The starting design was a 93-residue helical minibinder set against a cupin domain-containing protein from Haloprofundus. Every structure and binding effect described here was predicted by computation, not measured.

Target sequence: MYSRINLADVDAHEADVADAHVKPVGYHLRPAQMRPNVWTFERGESTPSHYQEQQEELYAVLDGRFEFRIEDETLELVPDDYVVVEPQARRRLTAVESGTVLVVGAPNVKDDGVVLDEE

Starting binder sequence: MKKEDLTKEELEALRKVETWTSEDEFLSGPLGKLYEIYGDIADYIESDEPDLEKVLEKIAKYANELKESKEAYELFLDFAEDVLEFVELRSKR

A model of the two together, with the target as the first chain:
Amino acid sequence: MYSRINLADVDAHEADVADAHVKPVGYHLRPAQMRPNVWTFERGESTPSHYQEQQEELYAVLDGRFEFRIEDETLELVPDDYVVVEPQARRRLTAVESGTVLVVGAPNVKDDGVVLDEE
Amino acid sequence: MKKEDLTKEELEALRKVETWTSEDEFLSGPLGKLYEIYGDIADYIESDEPDLEKVLEKIAKYANELKESKEAYELFLDFAEDVLEFVELRSKR
């Protein structure tokens, strides 16, 4: 069995915790083991600094240009860059150019993200 | 209710309901409300003695609260179908 959706058919929503929009593809695909979302950013928009308690996350840049701070390192990401971030690693993603990022977390665990008060 | 006391068919139906409750808490608005609603109904049907009439009341209440958002309403109706499948299986025993 499978589920399928085209991203064009998914509405983008303002995220509660990030200066960005999210297409919550997981609500439509209903994966058992994964937590997929597609995030869209305008230039200068950014996630908060945060980490995941249990989820390993794959980040895939679909479009745009991003600065990805992971702990004390900063990466510049372009389309077709892929990054895996272990749980507990502090991360912040910022759009240098407007774009989109696929983020897939696993295992699928509720309430896993922890927002930090850093600037 | 204890999951060890469920039939195979009941467990499969409950599993479908549980796939809805694994979604994200960081959305506001109607989809954020869905996250809370899925939890409320799932907790109720997994309680000791869930009442079918109470489940139907919850479904009607939440459908009315969500009707202004087509996306949330349609997702909720699909969720409710999965909930009712489980509850109907339980009620035949």

In the loop after the binder's first helix, F26 lay against target V17, V22 and W39, and binder L27 against target V22, P24 and Y27. The binder's helices gathered L31, L34 and L75 around that same Y27, part of a short target helix. Binder W20 and D82 met target R30, binder Y35 reached target K110 and D111, and binder E71 hydrogen-bonded to target H13 and H28.

## Candidate 1

Mutating the binder from S to G at position 22 and F to P at position 26 sent computed binding sharply up. P26 gave up the phenylalanine's hydrophobic contacts, and G22, like the serine, had no stable partner. However, the binder shifted, and its E23 gained hydrogen bonds with target N108 and K110. Glycine frees a backbone and proline restricts it, so together they may have reshaped the loop. This design became the current lead.

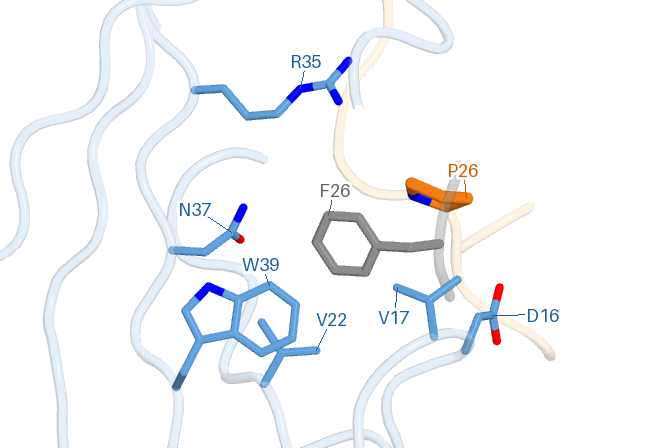
F to P at binder position 26, with the old side chain gray, the new one orange, and target residues including D16, V17, V22 and W39 blue. The close-ups each come from a single predicted structure, whose polar contacts are dashed; some don't hold up in repeat predictions, and the text doesn't count them.

## Candidate 2

With S to P at position 28 and L to W at position 34, the design ranked far lower than the current lead. Binder P28 touched target E14, and binder W34 kept the leucine's contact with target Y27. The binder moved, though, and its E23 lost the hydrogen bonds to target N108 and K110. Either a stiffer loop or a bulkier helix residue could have displaced it.

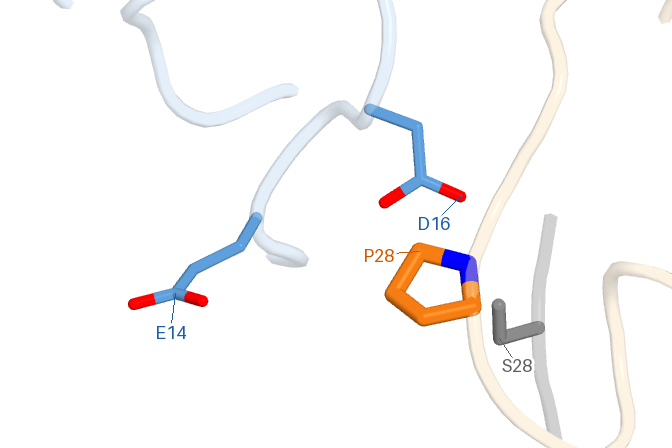
S to P at binder position 28, with target E14 and D16.

## Candidate 3

D to G at position 24 and L to Y at position 27 were predicted to weaken binding greatly. In the current lead, binder D24 lay against target G26 and Y27, and binder L27 against target H13, P24 and Y27. The mutant could not be placed reliably, so there were no new contacts to explain the loss.

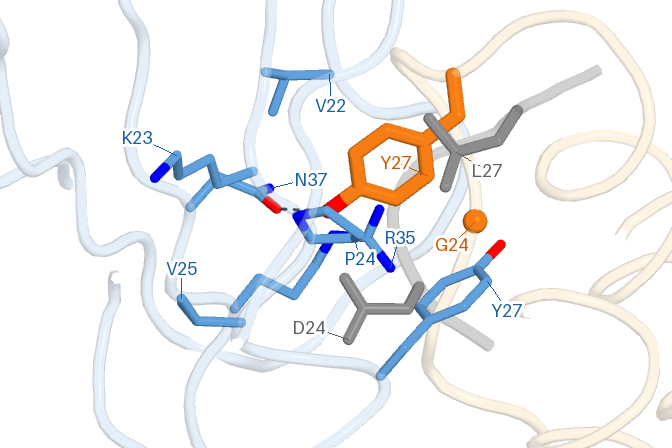
D to G at binder position 24 and L to Y at 27, with target V22, P24, Y27 and R35.

## Candidate 4

Pairing E to Q at position 23 with L to Y at position 27 drove computed binding far down. Binder Q23 traded a salt bridge with target R35 for hydrogen bonds to the target backbone at P31 and M34. The new tyrosine touched target V22, P24 and Y27 but lost H13. Its presence in the previous candidate too cast suspicion on the larger ring.

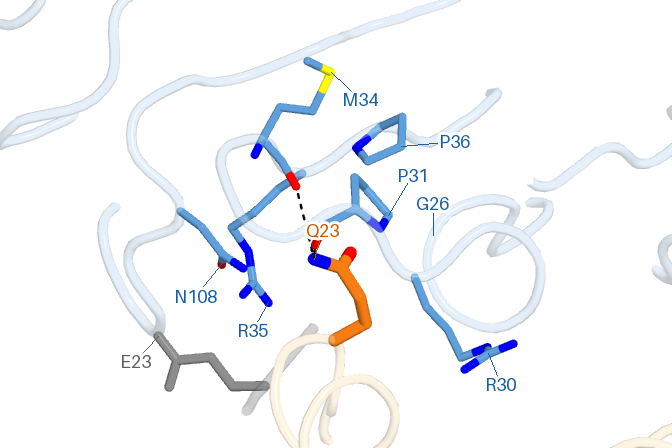
E to Q at binder position 23, with target R30, P31, M34 and R35.

## Candidate 5

E to Q at position 23 together with D to G at position 24 ranked higher, and both were carried forward in the current lead. The neutral amide of binder Q23 again bonded to the target backbone at P31 and M34; unlike charged glutamate, it can donate hydrogen bonds. The binder backbone at G22 and G24 now engaged target R35. Each mutation had fared badly alongside tyrosine at binder position 27, which suggested that the tyrosine had been the liability.

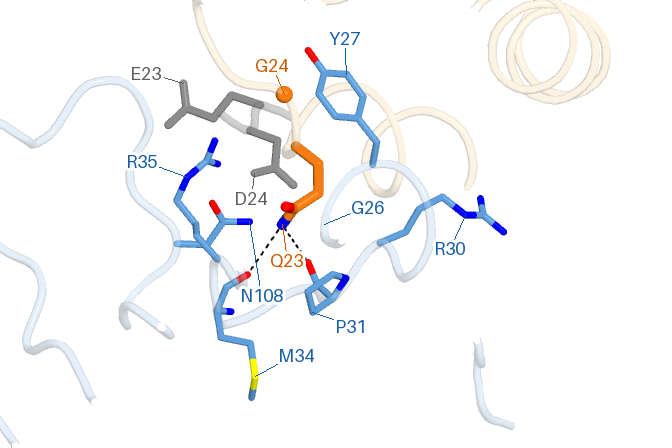
E to Q at binder position 23 and D to G at 24, with target R30, P31, M34 and R35.

## Candidate 6

S to A at position 28 and G to D at position 39 were expected to hurt binding badly. Binder A28 formed backbone hydrogen bonds with target E14 and D16, which serine had only grazed, and binder D39 gained a salt bridge to target K110. Meanwhile binder Q23 lost its bond to target M34. The added contacts may have come at the expense of the loop's fit.

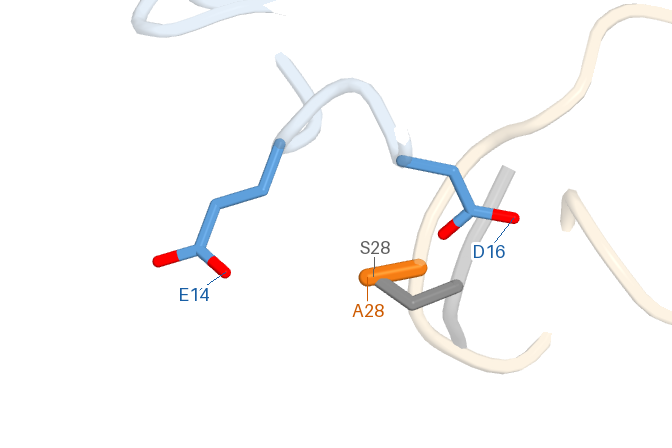
S to A at binder position 28, with target E14 and D16.

## Candidate 7

Computed binding went down with K to A at position 16 and L to I at position 27. Binder position 16 only brushed target R30 in either form. Binder L27 had touched target H13, V22 and P24, whereas isoleucine kept only H13. Isoleucine branches closer to the backbone, so shape probably mattered here as well as hydrophobicity.

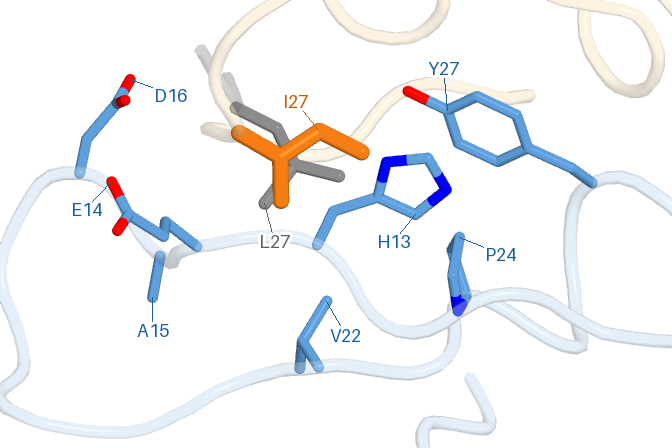
L to I at binder position 27, with target H13, V22 and P24.

## Candidate 8

The design carrying L to Y at position 27 and Y to K at position 35 ranked far lower. No dependable arrangement of the complex emerged, leaving the cause uncertain. Besides reintroducing the suspect tyrosine, it removed binder Y35, which had hydrogen-bonded to target D111, and put a positive charge where that ring had rested against target K110.

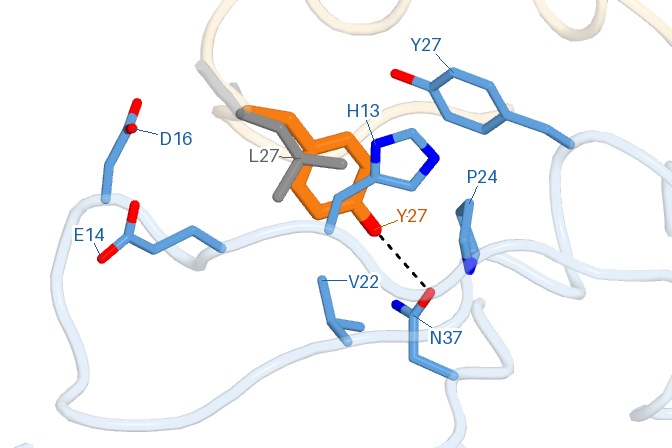
L to Y at binder position 27, with target H13, V22, P24 and Y27.

## Candidate 9

S to A at position 28, this time with S to E at position 91, was predicted to weaken binding substantially. Binder position 91 had no lasting target contact before or after. Binder A28 again bonded to the backbone of target E14, and binder Y38 lost contact with target Y27, as it also had in candidate 6. The repetition pointed toward the alanine without isolating it.

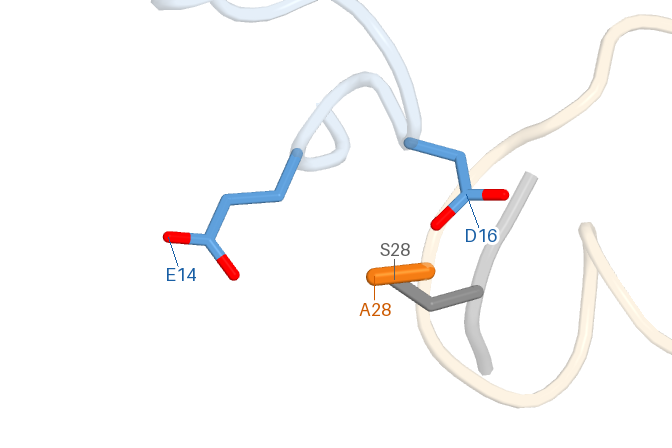
S to A at binder position 28, shown with target E14 and D16.

## Candidate 10

After T to V at position 21 and L to Y at position 27, computed binding fell steeply. Binder V21 preserved the backbone hydrogen bond to target K110, while the tyrosine exchanged target V22 for target Y27. Binder T19 lost target R30, and binder G22 lost target N108, suggesting a disturbance that spread along the segment.

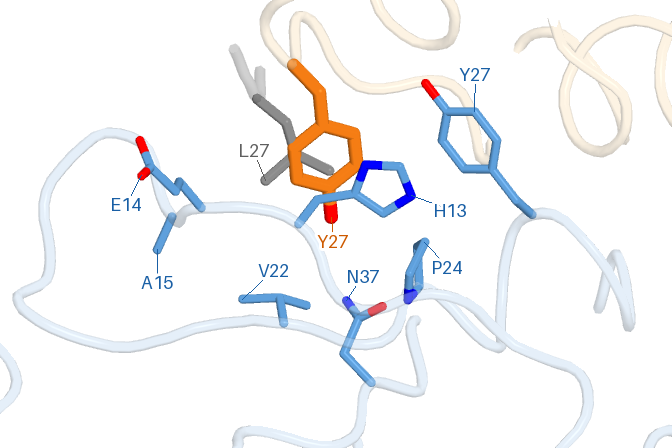
L to Y at binder position 27, shown with target H13, V22, P24 and Y27.

## Candidate 11

T to N at position 19 combined with T to V at position 21 ranked much lower. Binder T19 had lain against target R30 and hydrogen-bonded to it; asparagine touched target A32 instead. Binder V21 stayed beside target K110 but lacked the backbone bond. The threonines may have helped anchor the end of the first helix.

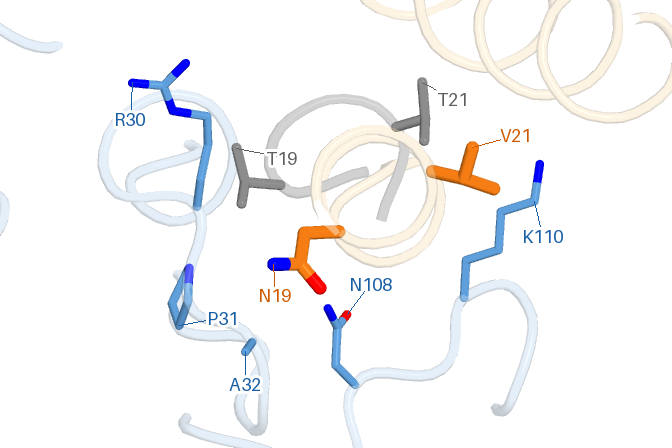
T to N at binder position 19 and T to V at 21, with target R30, A32 and K110.

## Candidate 12

L to M at position 27 and E to K at position 71 were expected to hurt binding. Methionine kept the leucine's partners and added target Y27. Binder K71 turned a like-charge approach to target D11 into a salt bridge, but surrendered the hydrogen bonds to target H13 and H28. Those bonds were plausibly worth more than the improved charge pairing.

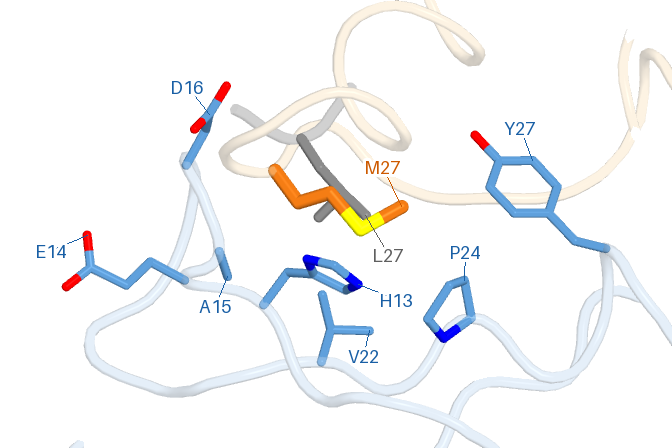
L to M at binder position 27, with target H13, V22, P24 and Y27.

## Candidate 13

Changing W to F at position 20 and L to Q at position 75 brought computed binding far down. The smaller ring of binder F20 still met target R30, while binder Q75 kept target Y27 but lost target H28. A polar amide probably covered these rings less well than leucine, although the loss of tryptophan could also have contributed.

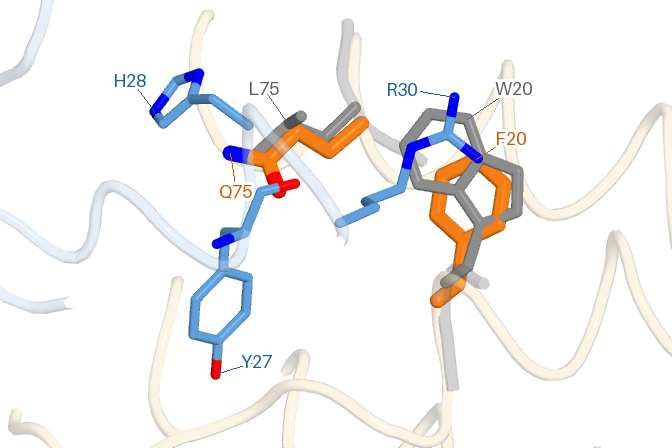
W to F at binder position 20 and L to Q at 75, with target Y27, H28 and R30.

## Candidate 14

With S to H at position 28 and E to K at position 71, the design ranked far below the current lead. Its placement was too uncertain for contacts to be read. The mutations added bulk where serine had skimmed target E14 and D16 and removed the carboxylate serving target H13 and H28; either might have been responsible.

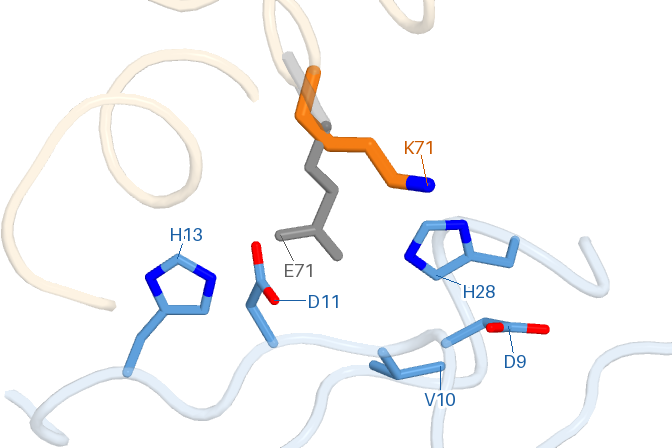
E to K at binder position 71, with target D11, H13 and H28.

## Candidate 15

E to D at position 25 and L to F at position 31 were predicted to weaken binding severely. The shorter binder D25 kept the salt bridge with target R35, but hydrogen-bonded to target D112 and G113 instead of Y27 and N37. Binder F31 retained the leucine's neighbours yet lost its backbone bond to target Y27. Binder T21 and G22 also lost their backbone bonds to the target, as though the loop had been pulled out of place.

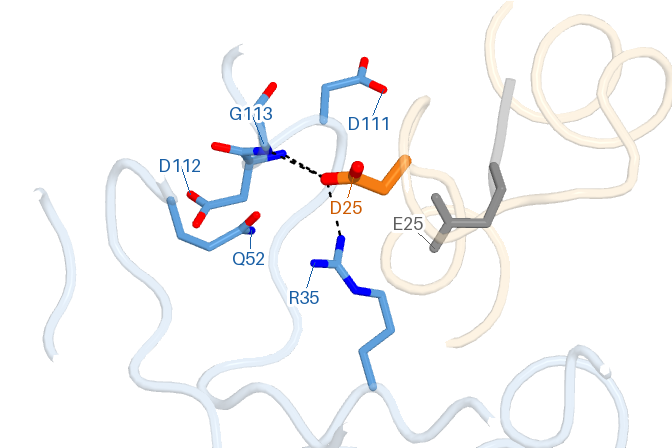
E to D at binder position 25, with the old binder overlaid on the new pose and target R35, D112 and G113 drawn.

## Candidate 16

Y to Q at position 35 and L to F at position 75 lowered computed binding by a wide margin. Binder Q35 made only glancing contact with target K110 and lost the hydrogen bond to target D111. Binder F75 still lay against target Y27 and H28. Losing the tyrosine was the more visible cause, though the added bulk could not be excluded.

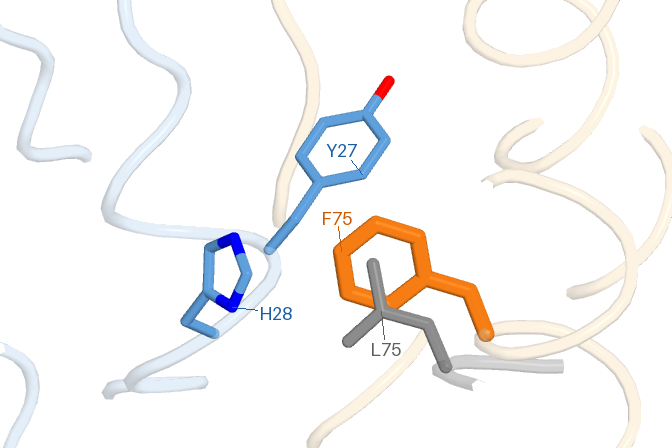
L to F at binder position 75, with target Y27 and H28.

## The resulting design

Candidate 5 was the best overall and ranked far higher than the start, with a confidently predicted interface. It carried S to G at position 22, E to Q at position 23, D to G at position 24 and F to P at position 26.

Final binder sequence: MKKEDLTKEELEALRKVETWTGQGEPLSGPLGKLYEIYGDIADYIESDEPDLEKVLEKIAKYANELKESKEAYELFLDFAEDVLEFVELRSKR

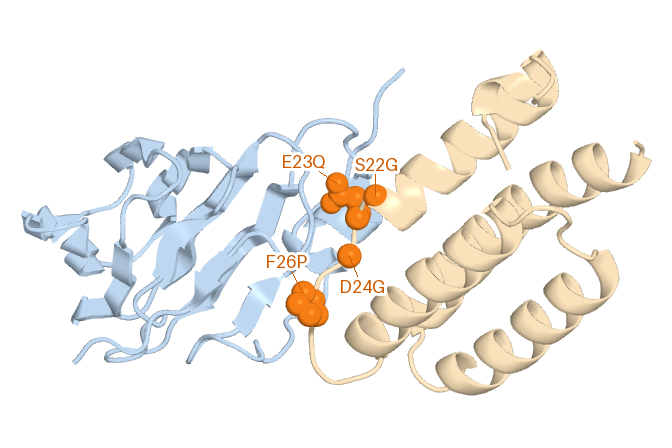
The whole final complex, with the target pale blue, the binder pale orange and the side chains that differ from the start as orange spheres.

Because mutations came in pairs, preferences at single positions remained inferences. The predictions favored a binder segment that offered its backbone to the target: T21 to target K110, and glycines at 22 and 24 to target R35. Alongside these, they favored a neutral amide at binder position 23 for the target backbone at P31 and M34, glutamate's reach at 25 for target R35 and N37, and proline at 26.

Around target H13, P24, Y27 and H28, the predictions favored keeping leucines at binder positions 27, 31, 34 and 75. They also favored retaining binder T19 and W20 against target R30, binder Y35 against target K110 and D111, and the carboxylate of binder E71 beside the target histidines. The clearest changes to avoid were tyrosine at binder position 27 and replacement of the serine at 28. New salt bridges did not raise computed binding when established hydrogen bonds were lost along the way.